# Minibinder designs against a KaiC-like domain-containing protein

The target is a KaiC-like domain-containing protein from unclassified Thermoplasmata.

Target sequence: MNIISTGIERLDALLKGGIPQKSSMLVQGPPFIGKDLILDRYALSGLSKGEPAIFVITDKTVEEMVAELTKLDPKYPEYEKKGLVALVDTYSVNIGSKERRENTEYVDSPVNLNAISLAIGNAQKRFVDKYPNHRIVFRSISTLITYINAIAIFRFLQILCGRSKQAGATSMFTIESGMHSESDLQMIKHVMDGAIEFKEDGKTLKTLLRVQGVGEAVTRDWVEYKFGGNDLEIVGSFMERRIK

Starting binder sequence: SRRRRRRRRRLRRRIRRALRRLDEDSELARLLRTLLDMVENSDEIDDDFLDELFRELAEEFNFDIRNQ

Backbone model:
């Protein structure tokens, strides 16, 4: 079983090298806790190695997303020029924006699940004959849950994850904890192959993460982390958790 | 509760009965195995959702569950 690096050394250590190839990973946590940086770093790491990435964006314009990615990796425009980037913008049309970018497929709203599926499939058709692997980052499932019934979400995610695995994708999806019922969160976790969970301790205000359901790399205890600049740092000793 | 345990047991039986009638590799069988896992392993998921999901999946695939 091949292991895909997250592009974050300390997270890879917790994961015993990274995430399993062709897996679908849920990244869950409260708003503004830095979980989106995980997805950005993951996609950029693949791009820097010549692997394509598909970005599905539900809550900001593609221009905002590109600015964020370029701040994290100034070489990002080169990745677009090489044809390695596919962007699925589900937000700009909905808010009436008329600005359009190359390499971007525009979906009229984040709740148009069929159009999102088609856009991802179109991007995968560009990659599948030339690239054995690609990465998908989906920001955010929470937008879907807000407006779409849970049964439709279950079917969409189950089919998307299955088709993407067959196309050679290794994927990360964000969800906002604290905004959705525990029933919905558990249903989504059953669709996924594993989870990276973030929380803030309400009393100490420490920021904690936990990894669950990732091959042999399982942590059951919460570990403290911080974002230093644009990087994730695991706080404590260098060997805070022994990973077999 | 006793009522919830009976409801879950009944649904599990219906799903397993459906799975025995399906090709192991069929799309419906894959979906029902995920549903079965939810029924067996997650008390946090609403029972109404689980029952409705079973019915809607069967309807989508034209699978007869009337004798369940």
């Amino acid at each position: 079983m091949n292991i895909i690096s997250t592009g974050i050394e300390r997270l890879d250590a917790l994961l015993k090298g990274g995430i399993p190839q062709k897996s679908s990973m849920l990244v869950q946590g409260p708003p503004f806790i830095g979980k989106d940086l995980i997805l950005d770093r993951y996609a950029l790491s693949g791009l820097s190695k010549g692997e394509p990435a598909i970005f599905v964006i539900t809550d900001k314009t593609v221009e905002e997303m590109v600015a964020e990615l370029t701040k994290l990796d100034p070489k990002y425009p080169e990745y677009e020029k090489k044809g390695l980037v596919a962007l699925v913008d589900t937000y700009s049309v909905n808010i009436g924006s008329k600005e359009r970018r190359e390499n971007t497929e525009y979906v009229d709203s984040p709740v148009n699940l069929n159009a999102i599926s088609l856009a991802i499939g179109n991007a995968q058709k560009r990659f599948v004959d030339k690239y054995p692997n690609h990465r998908i980052v989906f920001r955010s499932i929470s937008t879907l849950i807000t407006y779409i019934n849970a049964i439709a979400i279950f079917r969409f995610l189950q089919i998307l994850c299955g088709r993407s695995k067959q196309a050679g994708a290794t994927s990360m999806f964000t969800i906002e904890s604290g905004m959705h019922s525990e029933s919905d969160l558990q249903m989504i976790k059953h669709v996924m192959d594993g989870a990276i969970e973030f929380k803030e301790d309400g009393k100490t205000l420490k920021t904690l993460l936990r990894v669950q359901g990732v091959g042999e790399a399982v942590t059951r205890d919460w570990v403290e982390y911080k974002f230093g600049g644009n990087d994730l740092e695991i706080v404590g000793s260098f060997m805070e958790r022994r990973i077999k | 509760s006793r009522r919830r345990r009976r409801r879950r047991r009944r649904l599990r039986r219906r799903i397993r009965r459906a799975l025995r009638r399906l090709d192991e590799d069929s799309e419906l069988a894959r979906l029902l195995r995920t549903l079965l896992d939810m029924v067996e392993n997650s008390d946090e998921i609403d029972d109404d959702f689980l029952d409705e999901l079973f019915r809607e999946l069967a309807e989508e695939f034209n699978f007869d569950i009337r004798n369940q």

All structures and outcomes described here are computed by a model, and none is measured in an experiment.

Design 1. With M38→S in its second helix, the binder is predicted to bind far worse than the starting design. The methionine lies against target F154, M187 and H190, whereas the serine variant cannot be placed on the target with confidence. A short, polar side chain probably leaves this largely hydrophobic patch uncovered. The starting design remains the current lead.

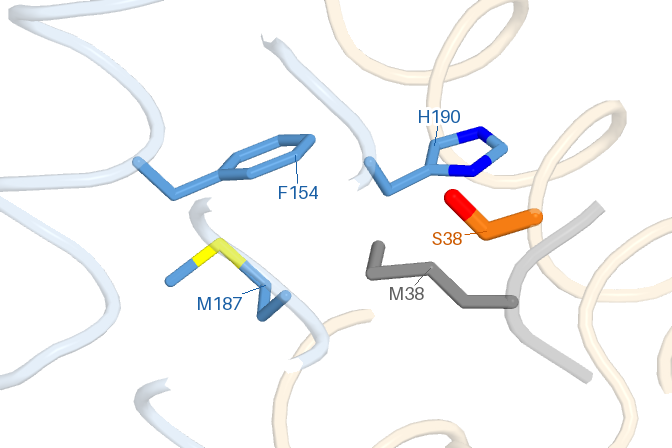
M38→S beside target F154, M187 and H190, with the old side chain in gray, the new one in orange and target residues in blue. In every panel, a dashed line is a polar contact in that particular model; a bond that most other predictions lack is treated as absent in the text.

Design 2. S42→L, in the loop after the binder's second helix, is predicted to be harmful. The serine rests against target H190, but with leucine the model finds no dependable arrangement of the complex. The loop may have little room for a larger side chain, although no contacts are available to confirm this. S42 stays.

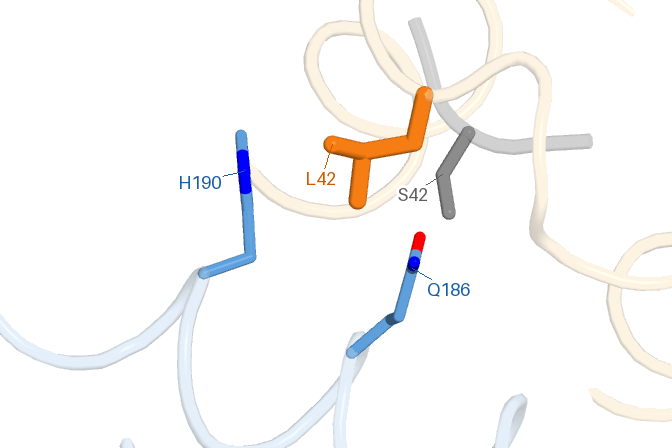
S42→L with target Q186 and H190.

Design 3. L53→F, in the binder's third helix, is expected to give a weaker binder. The leucine sits against target I151 and F154, and the phenylalanine variant has no reliable placement. Both side chains are hydrophobic, so the likely problem is shape, with a broad, rigid ring fitting poorly where a branched chain sat. The change is dropped.

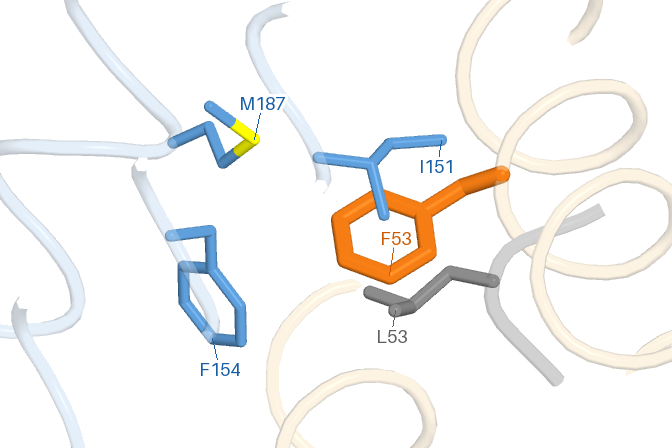
L53→F with target I151, F154 and M187.

Design 4. M38→T is computed to be strongly unfavorable. Methionine's contacts with target F154, M187 and H190 again give way to an uncertain complex. Threonine has a methyl group that serine lacks, but it is still short and polar, and its branching near the backbone suits a helix poorly. The current lead is unchanged.

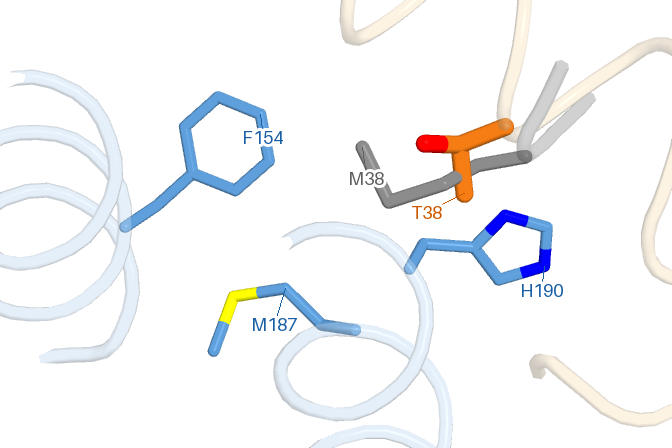
M38→T with target F154, M187 and H190.

Design 5. With L53→R, the modelled interface deteriorates sharply. The model cannot settle on how this variant meets the target. Arginine would bring a positive charge to the nonpolar surface of target I151 and F154, close to the target's own positive R155, and either mismatch could contribute. L53 is retained.

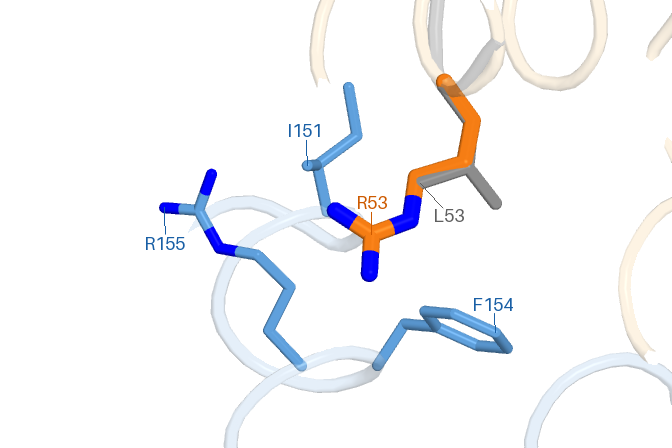
L53→R, overlaid on the earlier design's pose, with target I151, F154 and R155.

Design 6. L31→Y, in the binder's second helix, is predicted to be harmless, with no clear gain. The tyrosine keeps leucine's contacts with target F154 and Q158 and also reaches R155. Elsewhere, binder F49 meets target S183 and binder L57 meets F154, while binder E44 and I45 lose touch with Q186 and M187, respectively. The site appears to have room for a ring, but the gains and losses may cancel. The change is not carried forward.

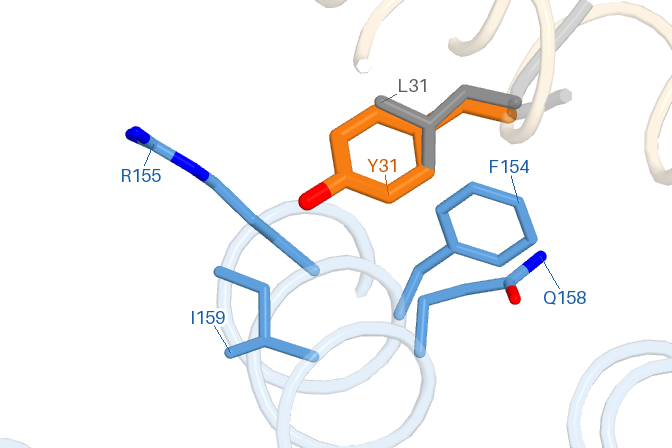
L31→Y with target F154, R155, Q158 and I159.

Design 7. M38→Q is predicted to bind far worse. Glutamine is close to methionine in length, yet the variant has no trustworthy position on the target. Reach alone therefore seems insufficient, and the patch formed by target F154, M187 and H190 probably favors methionine's nonpolar end over an amide. The starting design is still the current lead.

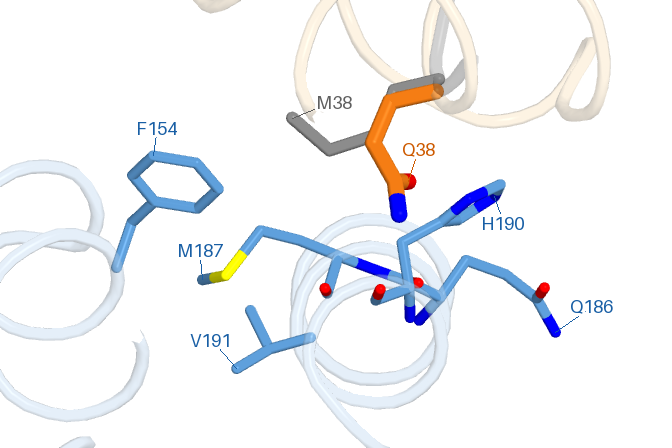
M38→Q, overlaid on the earlier design's pose, with target F154, Q186, M187, H190 and V191.

Design 8. With L31→F, the modelled interface improves greatly. The phenylalanine holds the contacts with target F154 and Q158 and adds I159. Nearby, binder R30 forms hydrogen bonds to target Q158, including its backbone, and binder T34 reaches target V191. The ring plausibly fills the hydrophobic site better than leucine and helps seat the whole helix. Tyrosine gains neither the I159 contact nor the R30 bonds, perhaps because its hydroxyl favors a different orientation. This design becomes the current lead, and F31 is carried forward.

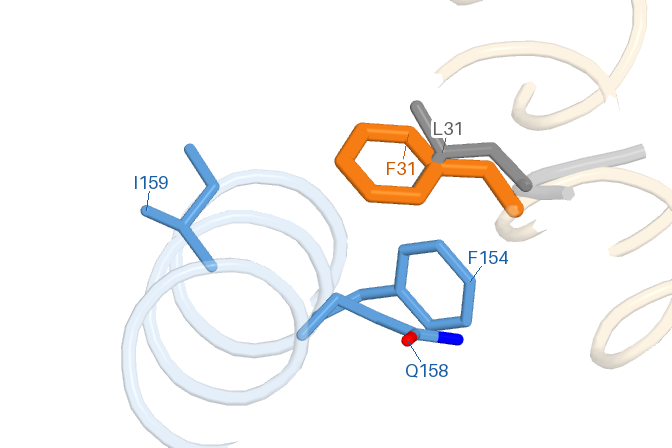
L31→F with target F154, Q158 and I159.

Design 9. S42→E is expected to make a much weaker binder than the current lead. Locally it looks attractive, since the glutamate keeps serine's contact with target H190 and adds a hydrogen bond to it. Binder F31, D37 and F49 also gain contacts. However, binder R30 loses its hydrogen bonds to target Q158, and binder T34 slips off H190. Together with the leucine result, this suggests that a larger residue in the loop disturbs how the adjoining helix sits. The serine is kept.

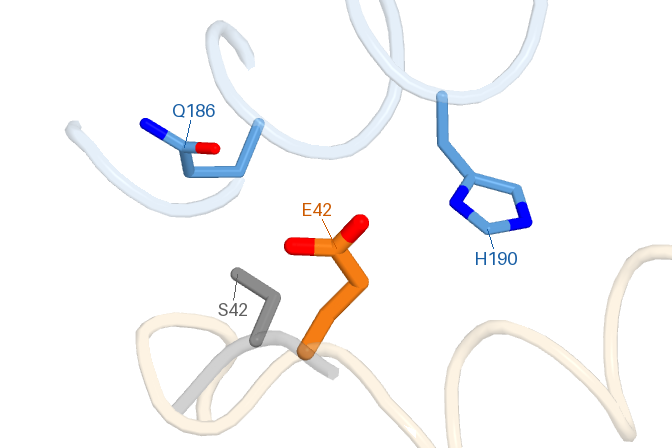
S42→E with target Q186 and H190.

Design 10. E60→I, in the binder's third helix, is predicted to be very harmful. Isoleucine still touches target R155 but cannot form glutamate's salt bridge with it. Binder R30 and T34 also lose hydrogen bonding and packing, respectively, at target Q158, and new contacts from binder F31 and I45 do not appear to compensate. The likely lesson is that R155 benefits from an oppositely charged partner. E60 stays.

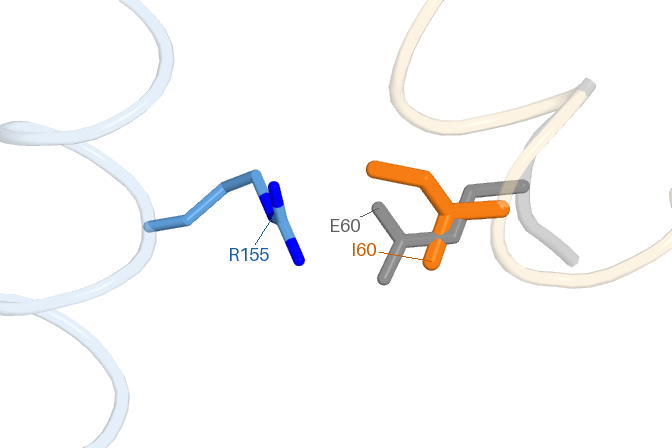
E60→I with target R155.

Design 11. F49→Y, also in the binder's third helix, is computed to be about neutral. The ring stays against target A150 and M187, leaves I151, and gains S183 and D184, with a hydrogen bond to the latter. Binder R30 trades its earlier bonds to target Q158 for one from its own backbone, and binder T34 loses packing there, while binder F31 and I45 gain contacts. The new polar interaction may just offset what is given up. The current lead keeps F49.

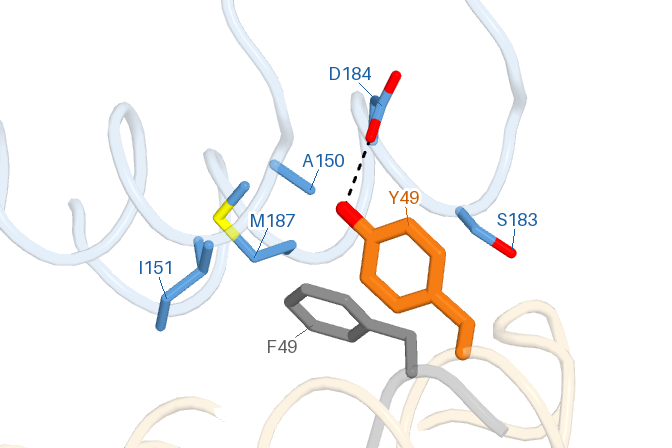
F49→Y with target A150, I151, S183, D184 and M187.

Design 12. E56→D, in the binder's third helix, is predicted to be helpful. The glutamate contacts only target I151, while the shorter aspartate keeps that contact and forms a salt bridge with R155. Binder L57 gains contacts with target F154 and R155, although binder E60 no longer lies against R155. Since the charge is unchanged, the benefit probably comes from placing the carboxylate better. This design, with F31 and D56, becomes the current lead.

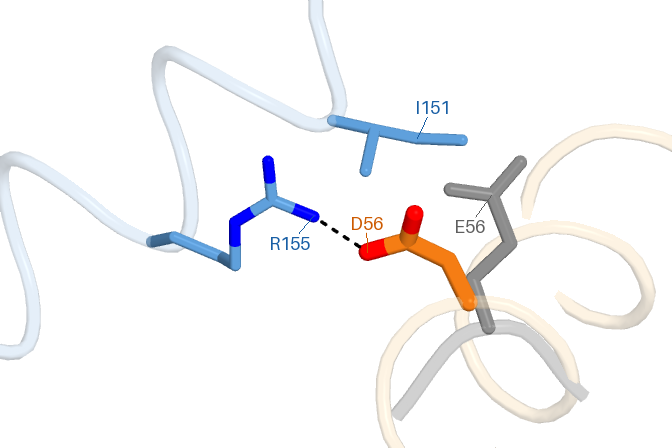
E56→D with target I151 and R155.

Design 13. R30→L, in the binder's second helix, is predicted to bind worse. Leucine touches target Q158, but its side chain cannot supply the hydrogen bonds that arginine makes there. Binder F31 gains a contact with target R155, and binder L57 loses one with F154. This part of the interface seems to favor a long hydrogen-bond donor over extra nonpolar surface, and R30 is retained.

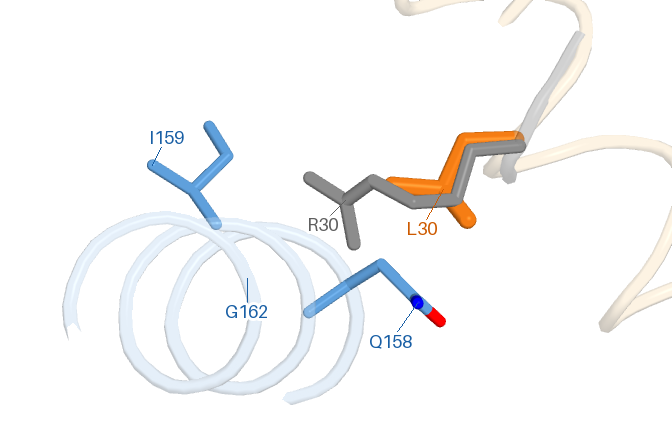
R30→L with target Q158, I159 and G162.

Design 14. With L53→M, the modelled interface deteriorates badly. Methionine touches the same target residues as leucine, I151 and F154, so the local contacts do not explain the result. Farther away, binder R30 loses its hydrogen bonds to target Q158 and binder T34 loses packing there, while binder F31 and D37 gain contacts. Given the phenylalanine and arginine results, leucine's particular shape may help hold the helices in position. The change is discarded.

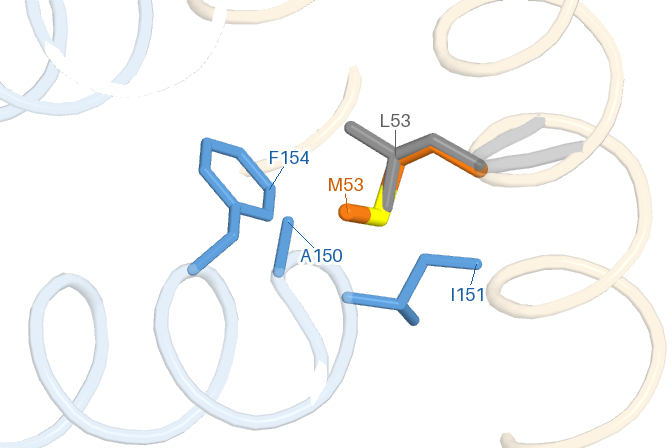
L53→M with target A150, I151 and F154.

Design 15. M38→N is computed to be highly unfavorable. Methionine covers target F154, M187 and H190, whereas the asparagine variant cannot be positioned reliably. Like serine, threonine and glutamine, asparagine is polar and presumably a poor match for this patch. The current lead stands.

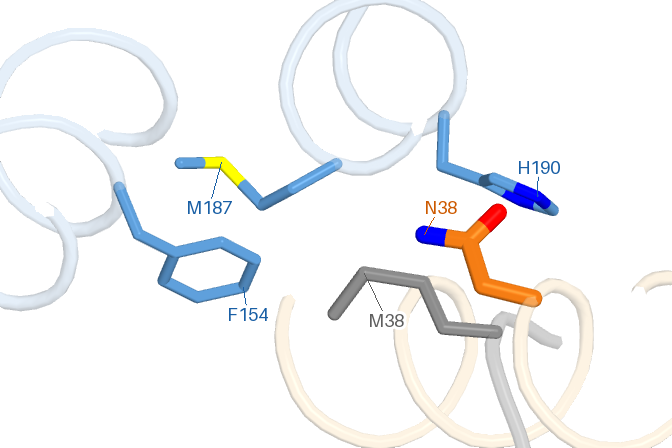
M38→N, overlaid on the earlier design's pose, with target F154, M187 and H190.

The best design overall is design 12, which carries L31→F and E56→D. It is predicted to bind far better than the starting design, and its interface is modelled with confidence.

Final binder sequence: SRRRRRRRRRLRRRIRRALRRLDEDSELARFLRTLLDMVENSDEIDDDFLDELFRDLAEEFNFDIRNQ

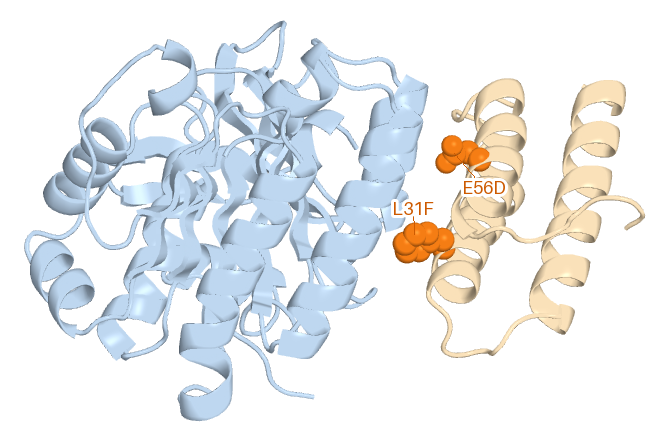
The final complex, with the target in pale blue, the binder in pale orange and the side chains that differ from the start as orange spheres.

The predictions favor a well-fitted hydrophobic center over target I151, F154, I159 and M187. On the binder, that means phenylalanine at 31, methionine at 38 and leucine at 53, with an aromatic ring at 49, where tyrosine does about as well as phenylalanine. Binder T34, I45 and L57 add to this surface, though their alternatives are untested, as are other hydrophobic residues at 38.

Around that center, the predictions favor polar partners: binder R30 for target Q158, aspartate at 56 for target R155, and a retained glutamate at 60. The final model also pairs binder E27 with target R163 and binder D37 with target H190. They disfavor polar residues at 38, larger side chains in place of S42, even conservative replacements of L53, and nonpolar substitutes at 30 or 60. A new local contact is best judged alongside the rest of the interface, since several designs predicted to bind much worse keep or add contacts at the changed position while losing the hydrogen bonds from binder R30 to target Q158.